Student: The target is Cupin, from Pseudomonadota: MDNISYKVLLRTDRSWDGECYDPYPSGPPELSLLRYEIPPRAVVPWHRHFAPCVGMVVSGTLHVESRSGLWRVLEAGDALPEMVETAYRGIAGDEPVVVLVFHAGVKGMPTTIFDSP

The starting nanobody is: EVQLVESGGGVVQPGGSLRLSCAASGFTFSDYAMSWVRQAPGKGPEWVSAISADSEYTYYADSVKGRFTISRDNSKNTLYLQMNSLRPEDTALYYCAKDLEDDDGTLRPISSQGTLVTVSS

Predicted starting complex, target first:
Amino acid sequence: MDNISYKVLLRTDRSWDGECYDPYPSGPPELSLLRYEIPPRAVVPWHRHFAPCVGMVVSGTLHVESRSGLWRVLEAGDALPEMVETAYRGIAGDEPVVVLVFHAGVKGMPTTIFDSP
Amino acid sequence: EVQLVESGGGVVQPGGSLRLSCAASGFTFSDYAMSWVRQAPGKGPEWVSAISADSEYTYYADSVKGRFTISRDNSKNTLYLQMNSLRPEDTALYYCAKDLEDDDGTLRPISSQGTLVTVSS
């Protein structure tokens, strides 16, 4: 096996804000993988996810912020253990951002809901 | 244009009941999961409940489980929330919300007014 290697990008029982995940939800599974394309300087409004999920920045710089004021900066290649049921927002830097988001969901449960304005 | 119009809120004593409605238009209601979200004064929004497009699956936040029941009538494009055994901490502005996975892939909140529920002695 010539030069095949791996690197652990994410292995955690906690979201990026440090809170422990609850057990996986019960129900028939429905996996999803979404590709977000975020314009430069755009704000992804406050939103929440409803299943364990992982984001990965493919390109650009993404800033994430919790309502409690916690903050992270993600660059291309960074993985994010997403917050579940708790709202956060994203702010793109000066370049377009591409993010892949994987949801380990259950049938009939919404993947993401934006908070009311 | 997608519209969600909530109604049925009011003032009720602790232990009382209310039934909220959400009239939907501007999209094929029966194709989408729906949720209730609430926002107490001075606090951030809190997800309350969700129901699948065909009503086969329902989900509840721990704080309301056993007291609230979500339902929908796809023939009337209407979402419901039956709230029993109401407590003062249920006081909030209640909104319905559509699942994000829209046909056009646009990431944007749907504007709604909500319906106010006040639980007090």
């Amino acid at each position: 096996m010539d030069n095949i290697s791996y690197k652990v990008l994410l292995r955690t029982d906690r979201s990026w804000d440090g809170e422990c995940y609850d057990p996986y939800p019960s129900g028939p599974p429905e996996l999803s993988l979404l590709r977000y394309e975020i314009p430069p300087r755009a704000v992804v409004p406050w939103h929440r996810h409803f299943a364990p999920c992982v984001g990965m920045v493919v390109s650009g710089t993404l800033h994430v912020e919790s309502r409690s004021g916690l903050w992270r900066v993600l660059e291309a290649g960074d993985a994010l253990p997403e917050m579940v049921e708790t709202a956060y927002r994203g702010i793109a830097g000066d370049e377009p951002v591409v993010v892949l988001v994987f949801h380990a969901g259950v049938k009939g449960m919404p993947t993401t809901i934006f908070d009311s304005p | 244009e997608v519209q969600l119009v909530e109604s049925g809120g009011g003032v009720v004593q602790p232990g009382g009941s209310l039934r909220l409605s959400c009239a939907a238009s501007g999209f094929t209601f029966s194709d989408y999961a729906m949720s209730w979200v609430r926002q107490a004064p001075g606090k951030g929004p809190e997800w309350v409940s969700a129901i699948s497009a065909d009503s086969e699956y329902t989900y509840y936040a721990d704080s309301v489980k056993g007291r609230f029941t979500i339902s929908r009538d796809n023939s009337k494009n209407t979402l419901y929330l039956q709230m029993n055994s109401l407590r003062p901490e249920d006081t909030a502005l209640y909104y319905c919300a559509k699942d994000l996975e829209d046909d056009d892939g646009t990431l944007r909140p749907i504007s709604s007014q909500g319906t106010l529920v006040t639980v007090s002695s």

Tutor: Every structure and binding effect here is computed rather than measured.

Student: Can you tell me whether the binder mutation Ser35Ile improves or worsens predicted binding?

Tutor: It improves it greatly. Ser35 only grazes the target's Pro110 and Ile113, whereas Ile35 rests against both and reaches target Phe50. Replacing a small polar group with a branched hydrocarbon probably fills a gap over this hydrophobic patch. Elsewhere, binder Trp47 gains a hydrogen bond to target Glu85, binder Ala50 meets target Met109, and binder Pro45 loses touch with target Asp115. This design becomes the parent, on which each round builds until something beats it.

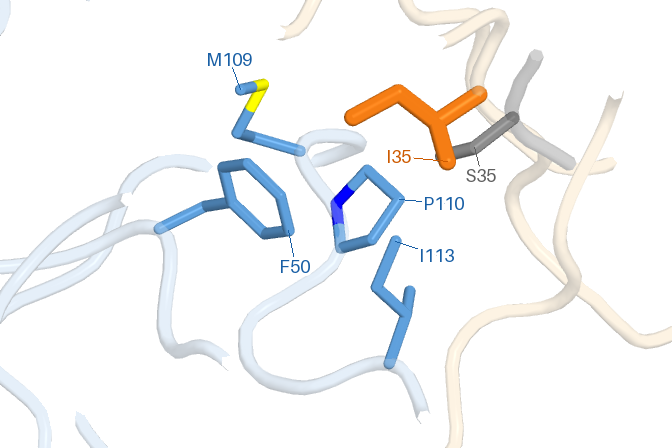
Ser35Ile, with the old side chain gray, the new one orange, and target Phe50, Met109, Pro110 and Ile113 blue. Only one of the repeated predictions is pictured each time, with dashes for its possible hydrogen bonds; the text counts only contacts that most of the models share.

Student: Compared with the parent, does the version with Ile51Gln and Glu101Asn have improved binding?

Tutor: Yes, predicted binding improves, and both mutations carry forward. Position 51 just brushes target Gly108 either way. Glu101 touches target Leu34 and hydrogen-bonds to Thr111, while Asn101 has no lasting contact. Binder Asp99 gains a hydrogen bond to the target's Thr112 backbone, and binder Pro45 loses its backbone bond to target Arg48. That trade doesn't clearly explain the gain, and neither mutation can be credited alone.

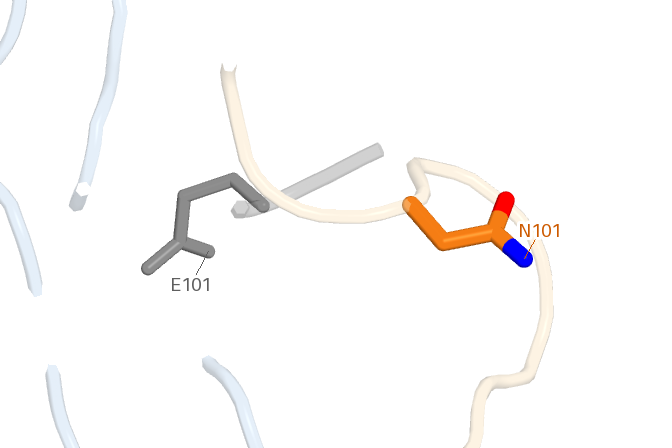
Glu101Asn, with the old binder overlaid on the new pose and no target residue near enough to draw.

Student: What is the expected affinity change for Ala50Ile with Asp99Ser?

Tutor: A large decrease. In the parent, Ala50 lies against target Met109 and Pro110, while Asp99 touches Pro110 and hydrogen-bonds to the target backbone at Thr111 and Thr112. The variant can't be placed reliably, so its contacts are unknown. Isoleucine may crowd a tight spot, or serine may be too short for those bonds.

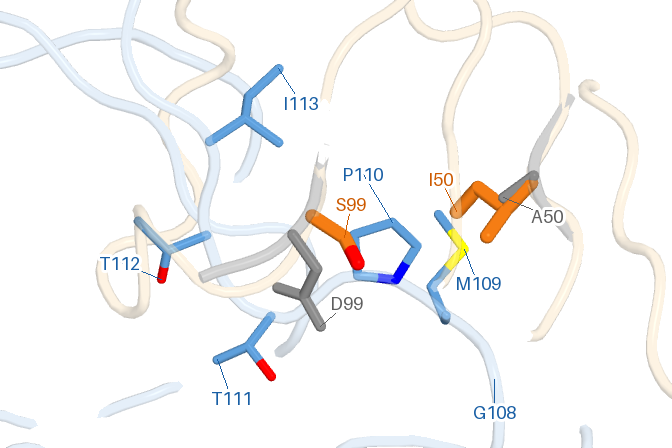
Asp99Ser and Ala50Ile overlaid on the parent's pose, beside target Gly108 through Ile113.

Student: Does the variant with Asp99Gly and Ile110Gln show enhanced affinity over the parent?

Tutor: No, modelled affinity is greatly diminished, and no dependable binding mode emerges. Binder Ile110 has no stable target contact in the parent, so suspicion falls on Asp99Gly, which removes a hydrogen-bonding side chain and may loosen the loop. The pairing leaves that unproven.

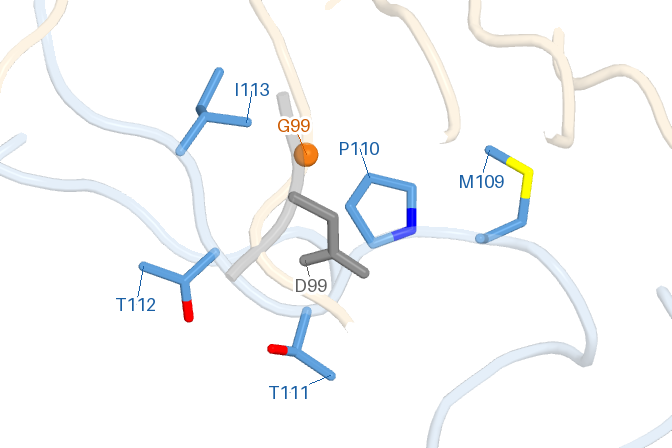
Asp99Gly beside target Met109 through Ile113.

Student: Following Ser52Thr and Asp103Ser, how does the binder compare with the parent?

Tutor: It is predicted to bind far worse, with its placement unresolved. In the parent, Ser52 sits against target Gly108, and Asp103 makes no consistent contact. Glycine allows a close approach, so threonine's extra methyl may not fit, although losing Asp103 could matter indirectly.

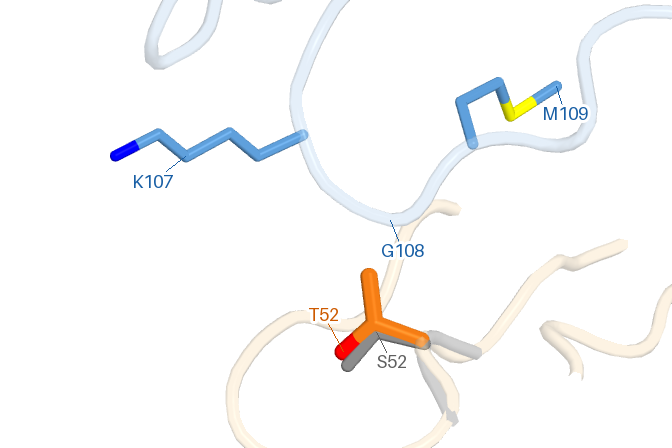
Ser52Thr superimposed on the parent's pose, with target Lys107, Gly108 and Met109.

Student: Does Asp99Leu alone improve or worsen binding?

Tutor: It sharply worsens predicted binding, which shows that position 99 matters by itself. Leucine is roughly aspartate's shape, but its side chain cannot hydrogen-bond to the target backbone at Thr111 and Thr112. That is the likely cause, though there is no trustworthy complex to inspect.

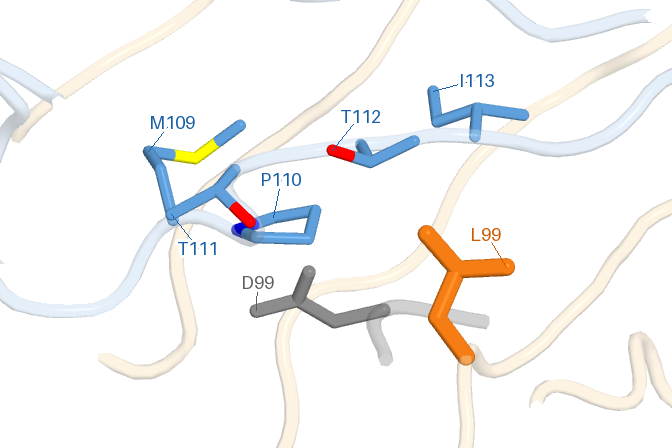
Asp99Leu with target Met109 through Ile113.

Student: Against the parent, is binding improved with Tyr59His and Lys98Glu?

Tutor: No, computed binding declines. Tyr59 lies along the target from Val106 to Met109 and hydrogen-bonds to the Lys107 backbone. His59 keeps that bond but loses the packing against Lys107. Binder Ser52 also loses target Gly108, while binder Leu107 gains target Tyr36. The smaller ring may cover the target loop less well. Position 98 only skims target Thr112 and Ile113 in both designs, but its charge reversal could contribute.

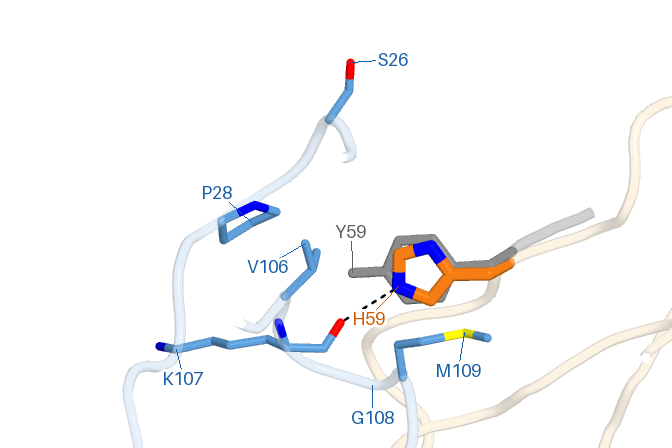
Tyr59His with target Ser26, Pro28 and Val106 through Met109.

Student: What affinity change is expected for Asp99His?

Tutor: A steep decrease, and the binder's position becomes uncertain. Histidine can form hydrogen bonds, but its bulkier, mostly neutral ring probably cannot reproduce aspartate's fit against the backbone of target Thr111 and Thr112. Polarity alone seems insufficient.

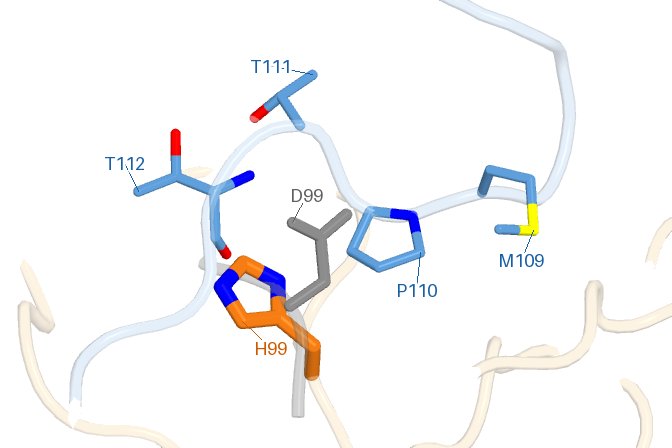
Asp99His beside target Met109 through Thr112.

Student: Do Ile35Ser and Ser52Thr enhance affinity over the parent?

Tutor: No, predicted affinity is much diminished, with no reliable bound arrangement. Restoring serine gives up the isoleucine that covers target Phe50, Pro110 and Ile113, undoing the first round's mutation. That could be enough, so this says little about Thr52 beside target Gly108.

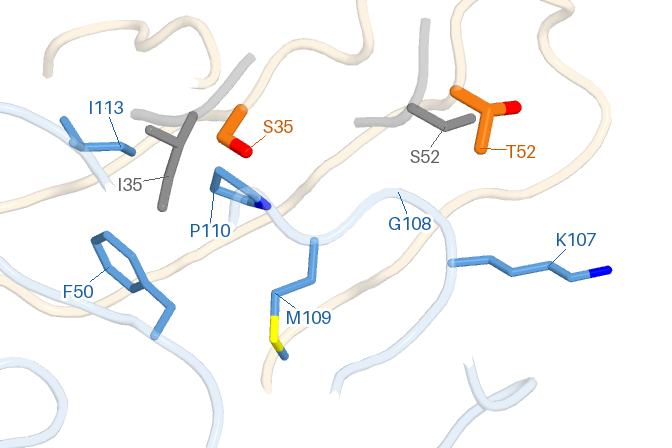
Ile35Ser and Ser52Thr with target Phe50, Lys107 through Pro110, and Ile113.

Student: After Ala33Trp and Tyr57Gly, how does binding compare with the parent's?

Tutor: It is computed to be far worse. The parent's Ala33 fits against target Pro110, and its Tyr57 leans on target Pro28 and Lys107. Tryptophan may overfill the first site while glycine empties the second, but the variant's geometry is too uncertain to tell.

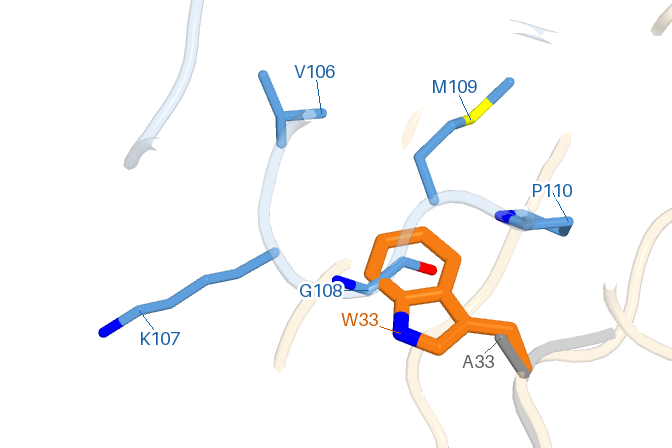
Ala33Trp overlaid on the parent's pose, beside target Val106 through Pro110.

Student: Can you tell me whether Ala33Trp with Ser52Gln improves or worsens binding?

Tutor: It worsens predicted binding severely, leaving no convincing placement. Both mutations enlarge small residues that sit against the target, Ala33 at Pro110 and Ser52 at Gly108. Crowding of that loop is plausible, though neither mutation is isolated.

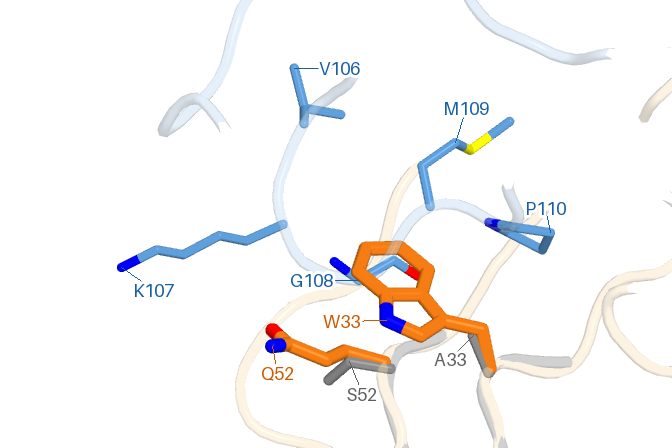
Ala33Trp and Ser52Gln superimposed on the parent's pose, with target Val106 through Pro110.

Student: Does the version with Leu100Ile and Leu107Phe bind better than the parent?

Tutor: No, modelled binding is on a par, so the parent stays. Ile100 keeps leucine's backbone-to-backbone hydrogen bond with target Thr112 and its packing against Thr112 and Phe114, and adds Ile113. Binder Phe107 keeps leucine's contact with target Phe114 and adds Tyr36. A main-chain bond can survive a side-chain swap, and both replacements remain hydrophobic, which may explain the tolerance. The added contacts bring no evident benefit.

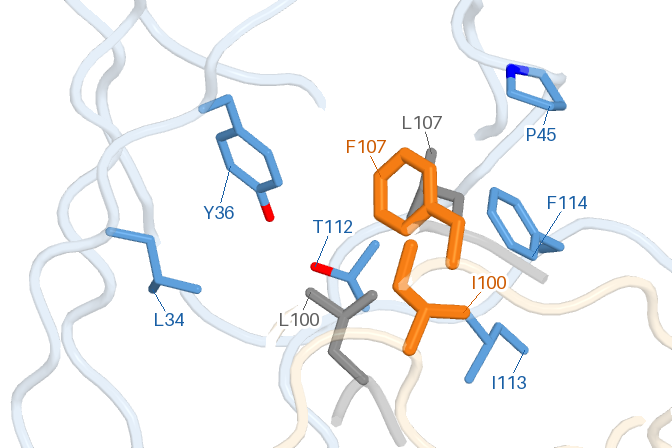
Leu100Ile and Leu107Phe with target Leu34, Tyr36, Pro45 and Thr112 through Phe114.

Student: What is the expected affinity change for Lys98Leu with Asp99Phe?

Tutor: A large decrease, without a well-defined complex. The parent's Lys98 hardly reaches target Thr112 and Ile113. The likelier cause is phenylalanine at 99, a large nonpolar ring where aspartate bonds to the target backbone, although Lys98Leu may add to the loss.

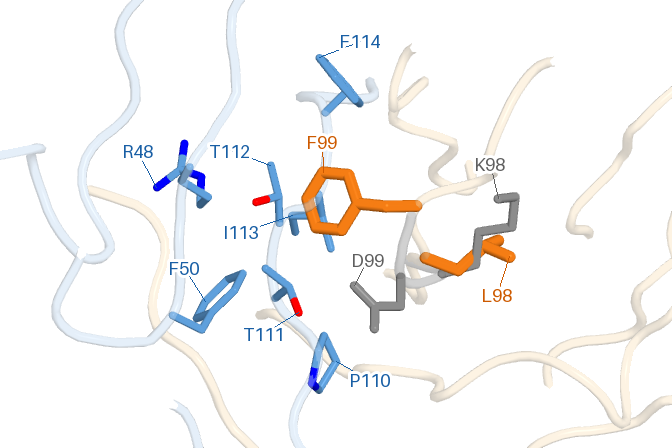
Asp99Phe and Lys98Leu overlaid on the parent's pose, with target Arg48, Phe50 and Pro110 through Phe114.

Student: Does the variant with Ala33Pro and Ile35Leu show enhanced affinity?

Tutor: No, its computed affinity is greatly diminished, and the contacts don't explain why. Pro33 keeps alanine's contact with target Pro110 and adds Gly108, while Leu35 meets target Phe50, Pro110 and Ile113 just as isoleucine does. Proline might strain the binder's backbone, or leucine's different branching might fit less snugly.

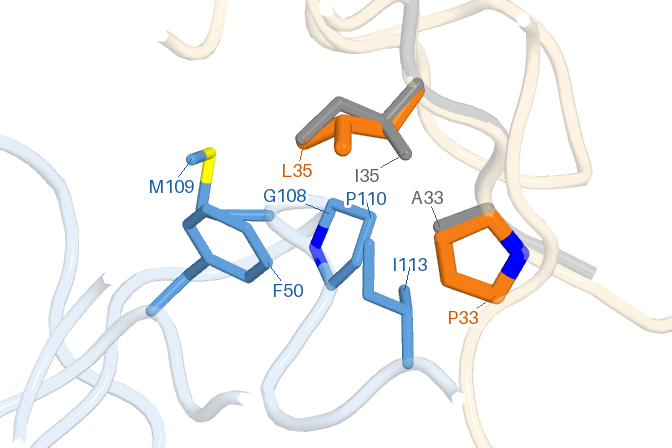
Ile35Leu and Ala33Pro with target Phe50, Gly108 through Pro110, and Ile113.

Student: Following Tyr57Ile, how does the binder compare with the parent?

Tutor: It is expected to bind far worse, and where it would sit is unclear. As a single mutation, this points directly to Tyr57. Its broad ring probably offers target Pro28 and Lys107 a surface that the shorter, branched isoleucine cannot match, despite being hydrophobic.

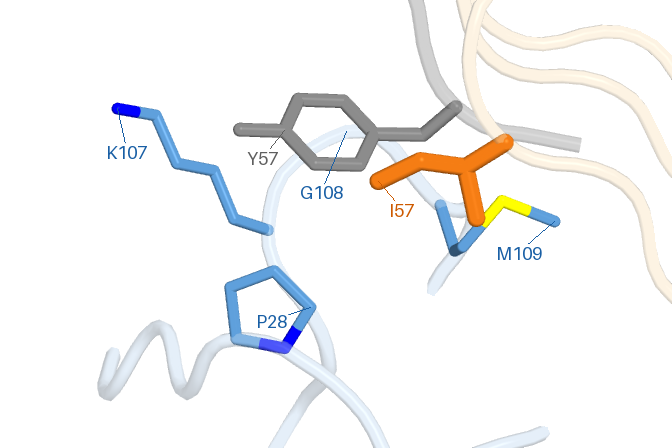
Tyr57Ile beside target Pro28 and Lys107 through Met109.

Student: Do Ile35Met and Asp99Ile improve or worsen binding?

Tutor: They greatly worsen it in the prediction, which yields no dependable complex. Flexible methionine might cover target Phe50, Pro110 and Ile113 less well than Ile35. However, losing Asp99's hydrogen bonds could explain the whole drop, so methionine's own effect is unknown.

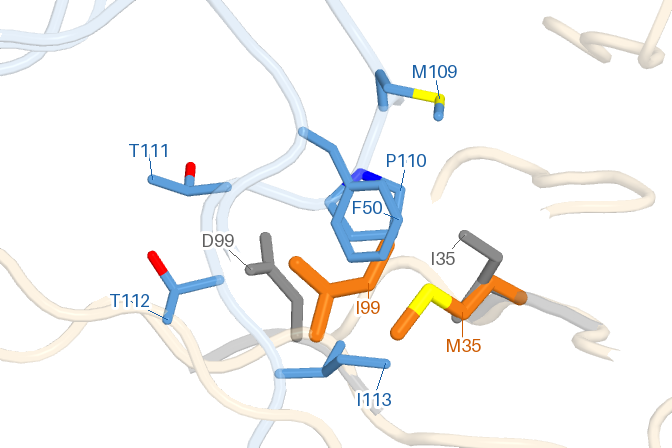
Asp99Ile and Ile35Met superimposed on the parent's pose, with target Phe50 and Met109 through Ile113.

Student: Compared with the parent, is binding improved by Asn101Val and Arg108Glu?

Tutor: Yes, predicted binding improves, and this becomes the parent. Neither original residue holds a lasting target contact. Val101 now nestles against target Leu34, and Glu108 lightly brushes target Phe114. Matching valine with a hydrophobic strand residue is a reasonable explanation, but the charge reversal at binder position 108 may also help.

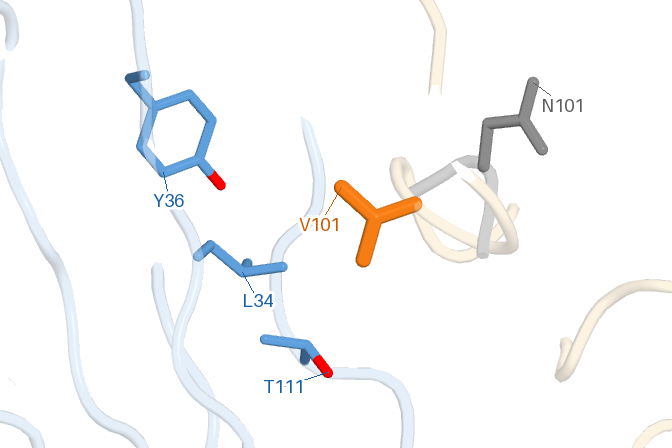
Asn101Val with target Leu34, Tyr36 and Thr111.

Student: What affinity change is expected for Met34Trp with Asp99Leu?

Tutor: A large decrease, with the bound arrangement unresolved. Asp99Leu is already damaging alone in an earlier round, presumably by removing bonds to the target backbone. Binder Met34 scarcely meets target Pro110, and this position usually points into a nanobody's core, where tryptophan could disturb the fold.

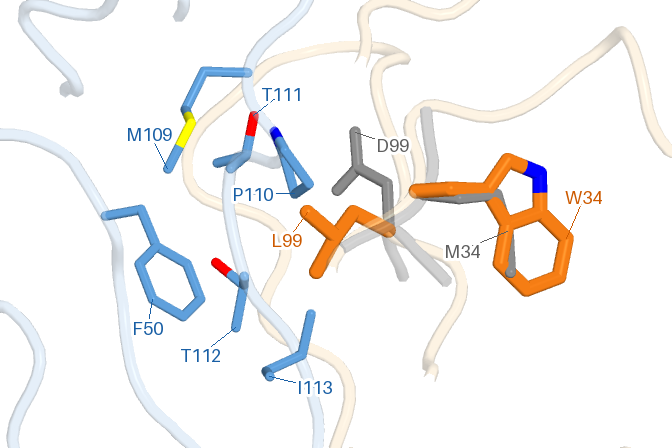
Asp99Leu and Met34Trp overlaid on the parent's pose, with target Phe50 and Met109 through Ile113.

Student: Does the variant with Val101Glu and Thr106Asp show enhanced affinity over the parent?

Tutor: No, predicted affinity is diminished, so the parent stays. Glu101 keeps valine's contact with target Leu34, presses against Thr112, and hydrogen-bonds to target Tyr36, His103, Thr111 and Thr112. Yet binder Asp99 loses its bond to the Thr112 backbone. Glutamate may compete with Asp99, or cost more to strip of water than its bonds repay. Binder position 106 has no stable contact either way, though its added charge could matter.

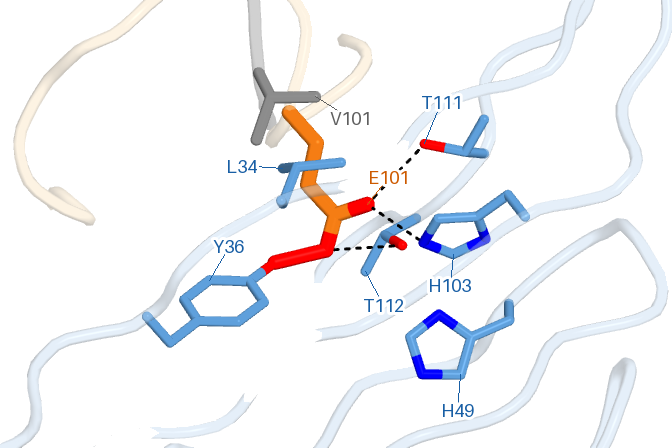
Val101Glu with target Leu34, Tyr36, His49, His103, Thr111 and Thr112.

Student: Which design is best overall?

Tutor: The one carrying Ser35Ile, Ile51Gln, Glu101Val (by way of asparagine) and Arg108Glu. It is predicted to bind far better than the start, with a confidently modelled interface.

Its sequence is: EVQLVESGGGVVQPGGSLRLSCAASGFTFSDYAMIWVRQAPGKGPEWVSAQSADSEYTYYADSVKGRFTISRDNSKNTLYLQMNSLRPEDTALYYCAKDLVDDDGTLEPISSQGTLVTVSS

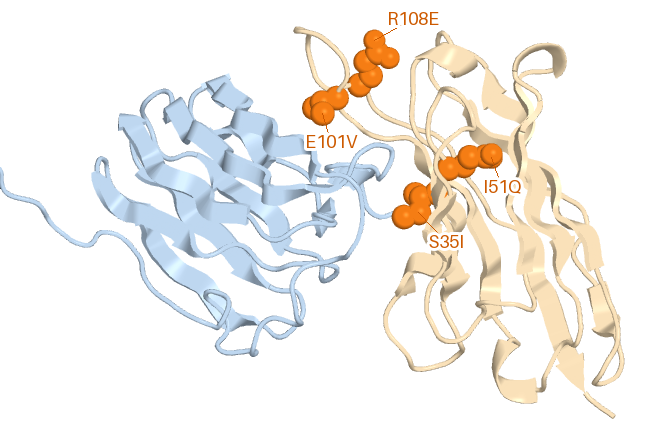
The whole final complex, with the target pale blue, the binder pale orange, and side chains that differ from the start as orange spheres.

Student: So what does this target want from a binder?

Tutor: The predictions favor a close fit along the target's loop and strand from Val106 to Phe114. The clearest preferences are at three binder positions: isoleucine at 35 for the hydrophobic patch of target Phe50, Pro110 and Ile113; tyrosine at 57 against target Pro28 and Lys107; and aspartate at 99 for the target backbone at Thr111 and Thr112. Every variant replacing Asp99 fares far worse.

Paired mutations give more tentative support to small residues at binder positions 33, 50 and 52, tyrosine at 59 along the target loop, and valine at 101 against target Leu34. Binder positions 100 and 107 tolerate the hydrophobic swaps tried near target Phe114, with the backbone bond to target Thr112 intact. Binder Trp47 also covers target Phe50 and Met109, and binder Tyr95 meets target Ser116 and Pro117, though neither is tested by mutation.

The predictions argue against adding bulk beside target Gly108 and Pro110, shrinking the binder's Tyr57 or Tyr59, or returning position 35 to serine. They also caution against pursuing extra hydrogen bonds at the expense of those Asp99 already makes.